# Fitting a Helical Minibinder to a Nucleotidyltransferase Domain

## The target and its site

The target is a bacterial polymerase beta nucleotidyltransferase domain-containing protein; the chain used here may be only one domain of it. The binder is a 90-residue minibinder. Every structure and every outcome below is computed, and nothing has been measured at the bench.

Target sequence: MKKPVSKIVRPSEKERALARLSKRYRLSAFYAFGSRAKDAAALVRRKSGKLARSDRDVDIAVLPDVQVVLSAREKVEISLELEELLGAPRVDLVILPEADPFLALNIVRGELLYANDLDRQARHELYVLRRAGDLIPFKKERIRMIMEEGAR

Starting binder sequence: MSAEEDVDAMIAIYERLEDEGRFISEEDVEEIAEILERIRRAAEEEDSEETEKKWRFLKKLFRIIYKQYKGQSKQLDKIYEKFIPPDDED

Co-folded model of the target and the binder:
Amino acid sequence: MKKPVSKIVRPSEKERALARLSKRYRLSAFYAFGSRAKDAAALVRRKSGKLARSDRDVDIAVLPDVQVVLSAREKVEISLELEELLGAPRVDLVILPEADPFLALNIVRGELLYANDLDRQARHELYVLRRAGDLIPFKKERIRMIMEEGAR
Amino acid sequence: MSAEEDVDAMIAIYERLEDEGRFISEEDVEEIAEILERIRRAAEEEDSEETEKKWRFLKKLFRIIYKQYKGQSKQLDKIYEKFIPPDDED
């Protein structure tokens, strides 16, 4: 009886496509966030054959490799390739390091679709969580002040 | 002007806007509209996958610009609705 080998990850077709995008554009990770995040994750992991029809955008974020800055052309190219990969009519792309702290928090709390460097991905998530946590008291106070001024 | 020149022109507009971090001017809005109209017509007139790919590219780039500057110009909002219908299905 053969002993089972420690399971080698067998990436789905869509996970392999994300891996190719990762290499081409030097991206460390892809996230889905927003209302369609679980649908996108299921599709990528082969839990669903197609995205449900919807007029809502699919929100995807990317974490570029350290020191990589994506050009406008590259951002558009990545968005279009993600639309084709997911079969989605519209993908809204966010570059995670460019996101404000609370958007970044929403992104990392979404679905991780692919990562080629789990240490970098995890360290960046910790950075995002720490940054958002440090700012929560100031954001709440700022919002309270705005609400009080705007109540007039 | 060729489709590739239209792509380069729109990229140049976006990169200048990104560098300056400023409001979008009505001159910029008019130039964007002219670029979008030219490539849209080229895509409709040419039976070319390359031109159609460039049209899709420019629509996507314009969505990126619009998200950054929406609400600053009624003309910008109008050209967005003209070229990027809000309920467009694939």

The site on the target centers on a helix, from Ala72 to Glu83, which offers nonpolar side chains (Val76, Leu80) among charged ones (Arg73, Lys75, Glu83). Beside it runs a strand, Arg90 to Leu93, with loop residues such as Arg53 and Pro89 nearby. In each step, mutations are made to the current best design, called the baseline.

## Helix 3, with changes at helix 1 and the tail

Step 1. The mutations are K60F and L61M in the binder's helix 3, D8G in helix 1 and D87E in the loop near the C-terminus. Claim: this variant and the baseline are predicted to bind the target about equally. True or false?

Result: False; the variant is predicted to bind worse. Neither the starting design nor the variant has a reliably modelled position on the target, so contacts cannot explain the drop. Glycine tends to loosen helices, which may make D8G a burden, but four mutations came together and none can be singled out.

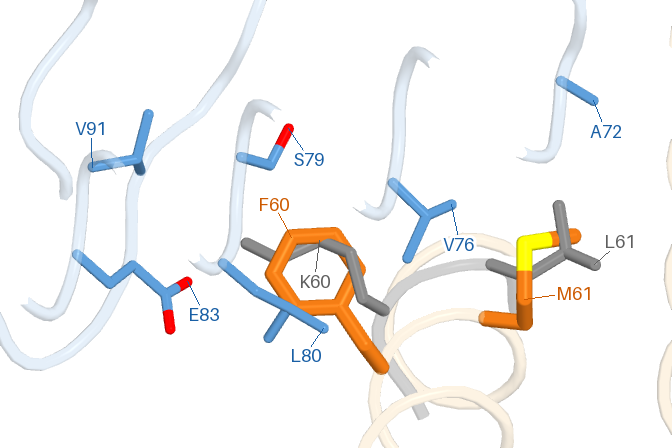
K60F and L61M in close-up, with the old side chains gray, the new ones orange and target residues including Val76, Leu80 and Glu83 blue. Dashes in these pictures mark polar contacts in a single prediction; the text counts only contacts that most of the models share.

Step 2. The baseline is still the starting design. The mutations are Y14F in helix 1, L61E in helix 3, and P86E and D87E in the tail loop. True or false: this set is predicted to change binding very little.

Result: False; predicted binding deteriorates. Again there is no dependable pose on either side of the comparison. The set removes a hydroxyl at 14 and puts a charge in place of a nonpolar side chain at 61, and either could matter, but the result belongs to the group.

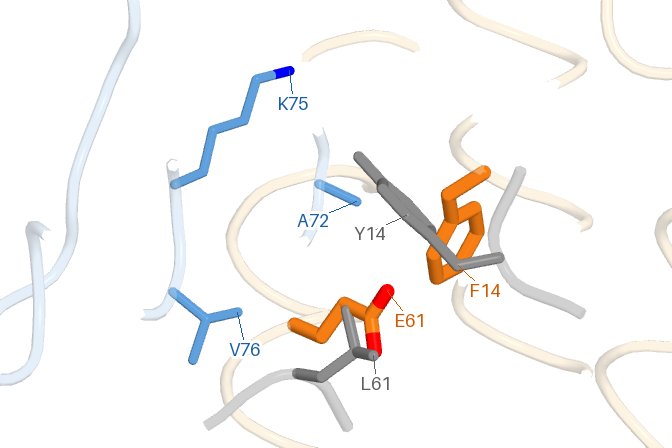
L61E and Y14F in close-up, with target residues Ala72, Lys75 and Val76.

## Helix 3 against the target helix

Step 3. The mutation is I64F, in helix 3. Is it predicted to hurt or help binding?

Result: It helps, by prediction, and Phe64 joins the baseline. Ile64 had no trustworthy modelled contacts. Phe64 now rests against the target's Lys75, Val76 and Leu93. The likely reason is that an aromatic ring offers more nonpolar surface than isoleucine.

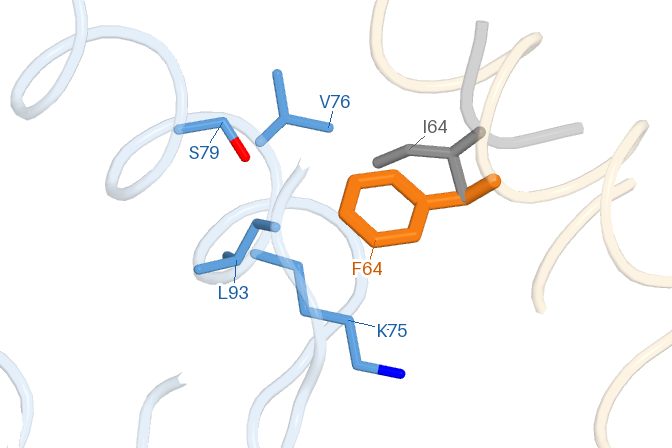
I64F in close-up, with target residues Lys75, Val76, Ser79 and Leu93.

Step 4. The mutation is K60M, one helical turn before Phe64. Is this variant predicted to be the better binder?

Result: Yes, predicted better, and Met60 is carried forward. Lys60 touched Val76 and Ser79, formed a salt bridge with the target's Glu83 and hydrogen-bonded to the backbone of Val91. Met60 gives up both polar links but keeps the two packing contacts and adds Leu80. Meanwhile the binder's Arg63 takes over the salt bridge with Glu83. An uncharged, flexible side chain probably suits the nonpolar Val76 and Leu80 better.

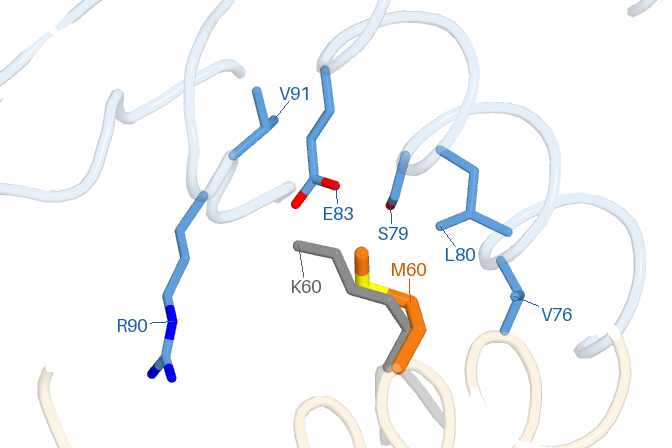
K60M in close-up, with target residues including Val76, Leu80, Glu83 and Val91.

Step 5. The mutation is F64Y, which adds a hydroxyl to the ring in helix 3. If we make it, do we lose predicted affinity?

Result: Yes, predicted affinity falls, and Phe64 stays. Phe64 lies against Lys75, Val76, Ser79 and Leu93. Tyr64 keeps Lys75 and Val76 and gains hydrogen bonds to Ser79 and to the backbone of Lys75, but loses Leu93. The new hydrogen bonds seemingly do not repay the cost of placing a polar group in a largely nonpolar contact.

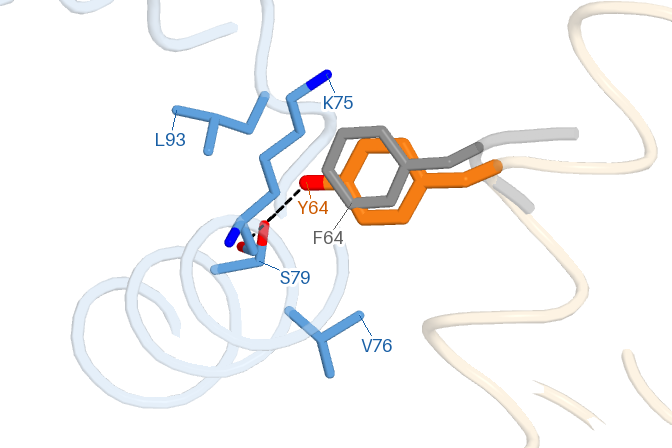
F64Y in close-up, with target residues Lys75, Val76, Ser79 and Leu93.

Step 6. The mutation is F64W, a larger aromatic at the same position. Relative to the baseline, would it be expected to raise or lower binding?

Result: Lower it, most likely; the baseline keeps Phe64. Trp64 still meets Lys75 and Val76 but no longer reaches Ser79 or Leu93. Elsewhere, Arg63 trades its salt bridge with Glu83 for one with the target's Asp92, and the binder's Glu18 loses its salt bridge with Lys75. Tryptophan may simply be too bulky here, pushing its neighbors out of place.

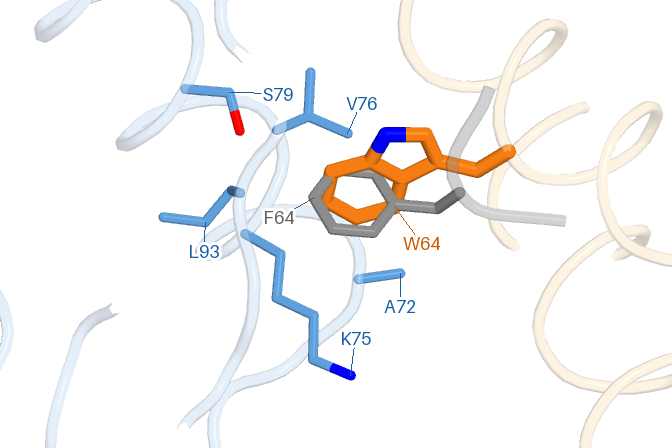
F64W in close-up, with target residues including Lys75, Val76, Ser79 and Leu93.

Step 7. The mutation is F57I, nearer the start of helix 3. Claim: the variant and the baseline are predicted to bind about equally. True or false?

Result: False; the variant is predicted to bind worse, so Phe57 remains. Phe57 covers the target's Arg73 and Val76, whereas Ile57 meets Val76 and Leu80. Met60 and Phe64 both lose their contact with Val76, Arg63 loses Glu83, and the binder's Asp87 comes near the target's Asp57, a like charge. The smaller, non-aromatic side chain probably fills this spot less well.

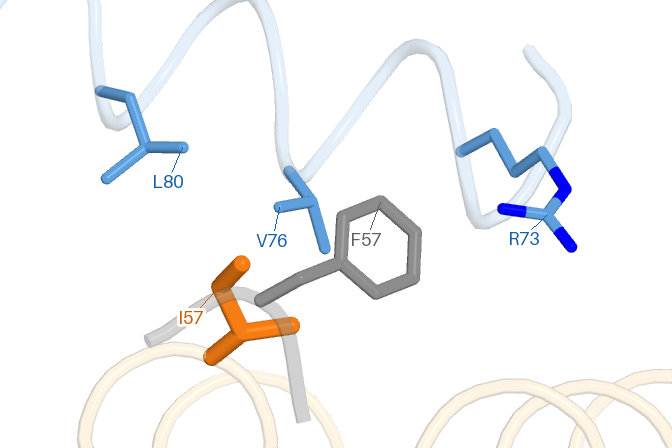
F57I in close-up, with target residues Arg73, Val76 and Leu80.

## The N-terminus and two loops

Step 8. The mutation is M1P, at the first residue of the binder. True or false: it is predicted to change binding very little.

Result: False; predicted binding improves, and Pro1 enters the baseline. Residue 1 has no lasting contact with the target before or after, so the contacts leave this gain unexplained.

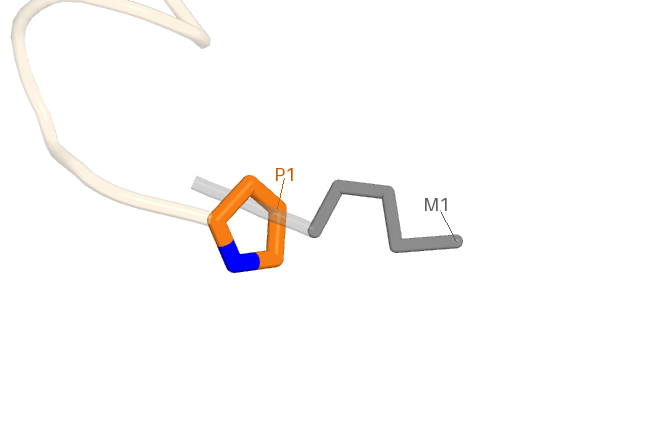
M1P in close-up, with no target residue near enough to be drawn.

Step 9. The mutation is E18A, in the loop after helix 1. Is it predicted to hurt or help binding?

Result: Neither; the two are predicted to be about level, and Glu18 stays in the baseline. Glu18 forms a salt bridge with the target's Lys75 but also sits near Glu98, a like charge. Ala18 has neither interaction. Attraction and repulsion may roughly cancel, making the charge dispensable.

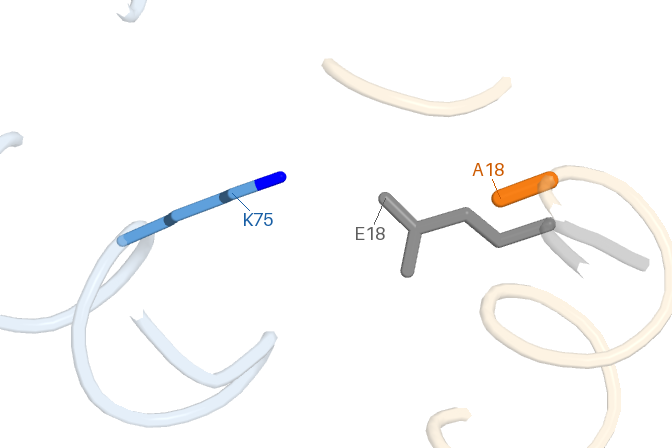
E18A in close-up, with target residue Lys75.

Step 10. The mutation is I84D, in the loop after helix 4. Is this variant predicted to be the better binder?

Result: No, predicted comparable, and the baseline is unchanged. Ile84 only grazes the target's Arg90, while Asp84 forms a salt bridge with it, and the binder's Tyr80 gains a hydrogen bond to the same arginine. A charge pair can cost nearly as much in lost water contacts as it returns, which may be why the gain does not show.

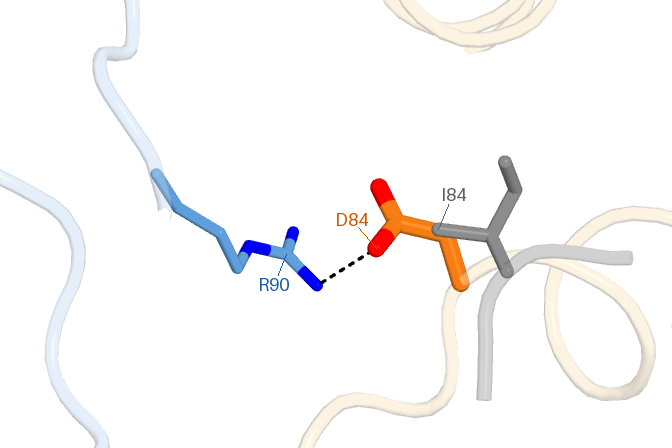
I84D in close-up, with target residue Arg90.

## Both helices at once, then the arginine

Step 11. The mutations are E4R in helix 1, L61Q and F64Y in helix 3, and D90N at the C-terminus. If we make all four, do we lose predicted affinity?

Result: Yes, and by a large margin; the baseline stands. It has Glu4 in a salt bridge with the target's Arg73, Leu61 against Val76, Phe64 on its usual patch, and Asp90 lightly touching Arg53 and Pro89. The variant has no reliable pose, so its new contacts cannot be read. E4R would set positive against positive near Arg73, a plausible harm. F64Y was unfavorable alone, but the shares of the others are unknown.

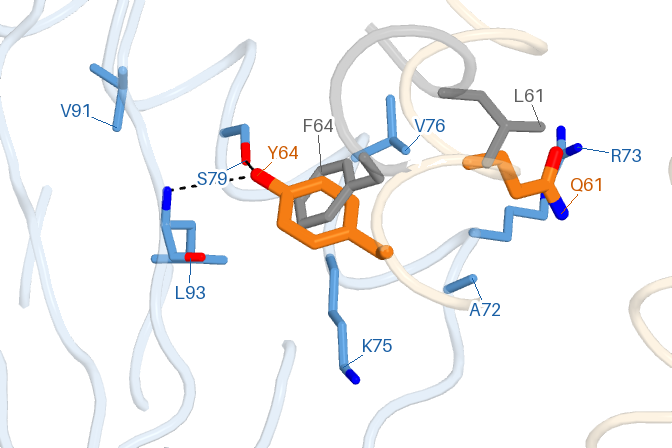
F64Y and L61Q in close-up, with target residues including Lys75, Val76 and Leu93.

Step 12. The mutation is R63Q, in helix 3. Would it be expected to raise or lower binding relative to the baseline?

Result: Lower it, most likely, so Arg63 is kept. Arg63 forms a salt bridge with Glu83, lies along Arg90 and hydrogen-bonds to the backbone of Val91. Gln63 retains only a hydrogen bond to Arg90, and Phe57 loses touch with Leu80. Glutamine has no charge with which to answer Glu83, the probable root of the loss.

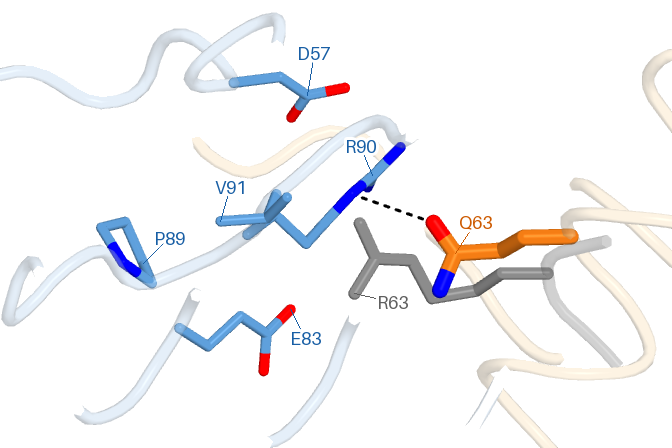
R63Q in close-up, with target residues including Glu83, Arg90 and Val91.

## Loops and helices away from position 64

Step 13. The mutations are E18L in the first loop, A33G in helix 2, M60Q in helix 3 and P85V in the loop after helix 4. Claim: the variant and the baseline are predicted to bind about equally. True or false?

Result: False; the variant is predicted to bind worse, and the baseline holds. Leu18 swaps the Lys75 salt bridge for a faint touch. Residue 33 meets nothing on the target. Gln60 keeps Val76, Ser79 and Leu80 and adds hydrogen bonds to Ser79, Glu83 and the backbone of Val91. Val85 loses the hydrogen bond that Pro85's backbone made to Arg90. Gln60 may pay for being polar beside nonpolar neighbors, but nothing here separates the four.

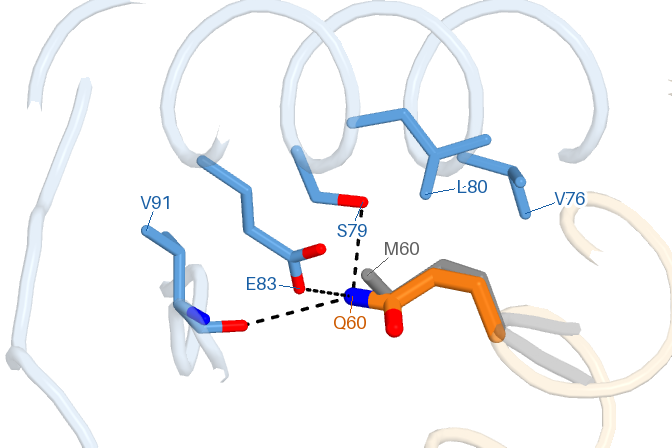
M60Q in close-up, with target residues including Val76, Leu80 and Glu83.

Step 14. The mutations are V7I and I11M in helix 1, and D28Q and V29A in helix 2. True or false: this set is predicted to change binding very little.

Result: False; predicted binding deteriorates, and the baseline is retained. Residues 7 and 11 meet Arg73 much as before, and 28 and 29 do not reach the target. The visible changes are elsewhere: the binder's Asp8 loses its salt bridge with Arg73, and Asp87 gains contact with Pro89. Losing a charge pair may contribute, though which mutation causes it is unclear.

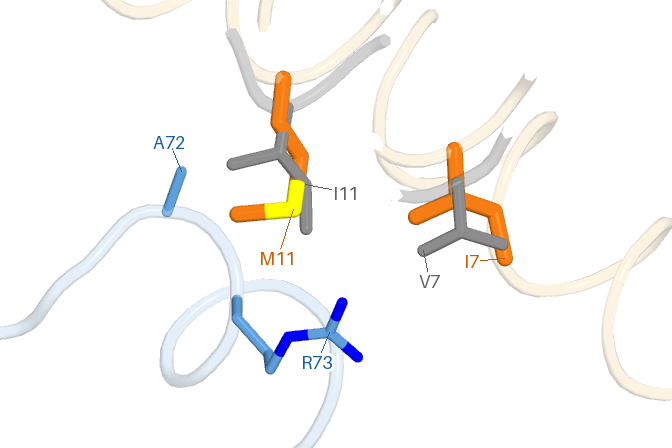
I11M and V7I in close-up, with target residues Ala72 and Arg73.

Step 15. The mutations are L17Q in the first loop, L58A in helix 3, and I79V and K82E in helix 4. Is this set predicted to hurt or help binding?

Result: It helps, by prediction, and all four join the baseline. None of these residues has a lasting contact with the target, before or after. Around them, Ile11 gains Ala72, and Tyr14 gains both packing and a hydrogen bond at Lys75, while Glu18 loses its salt bridge there. Better contact along helix 1 may account for the gain, but no single mutation can claim it.

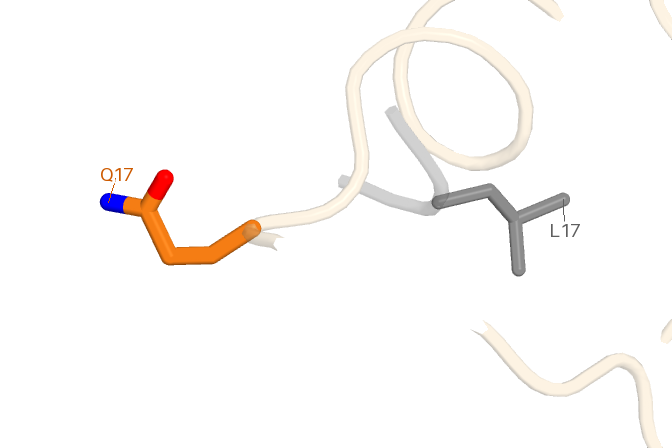
L17Q in close-up, the old binder laid onto the new pose, with no target residue near enough to be drawn.

## The finished interface

The last baseline is the best design overall, predicted to bind far better than the start. It carries I64F, K60M, M1P, L17Q, L58A, I79V and K82E, and its modelled interface is confident.

Final binder sequence: PSAEEDVDAMIAIYERQEDEGRFISEEDVEEIAEILERIRRAAEEEDSEETEKKWRFAKMLFRFIYKQYKGQSKQLDKVYEEFIPPDDED

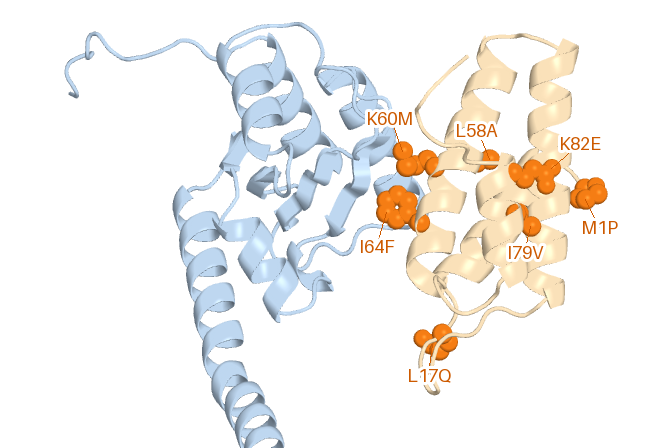
The whole final complex, target pale blue and binder pale orange, with side chains that differ from the start as orange spheres.

## What this target wants from a binder

The predictions favor a nonpolar core on helix 3, facing Val76 and its neighbors. Position 64 wants phenylalanine: isoleucine, tyrosine and tryptophan each rank lower in single swaps. Position 57 favors phenylalanine over isoleucine, and position 60 favors methionine over lysine. Glutamine at 60 and replacements for Leu61 appear only in losing groups, so keeping Met60 and Leu61 is sensible but less firmly supported.

Around that core, charge should answer charge. Arg63, facing Glu83, is better than glutamine. Lys67 pairs with Asp92 in the final model, and Asp8 with Arg73, though neither pairing is tested alone. Ile11 and Tyr14 also line helix 1 against Ala72 and Lys75 or Arg73; changes there were tried only in groups.

What to avoid is a polar group or excess bulk at 64, and the loss of positive charge at 63. Added salt bridges are no guarantee: the one at 84 brings no predicted gain, and the one at 18 can go without predicted loss. Finally, M1P and the last set of mutations help without touching the target themselves, a reminder that contacts do not explain every prediction.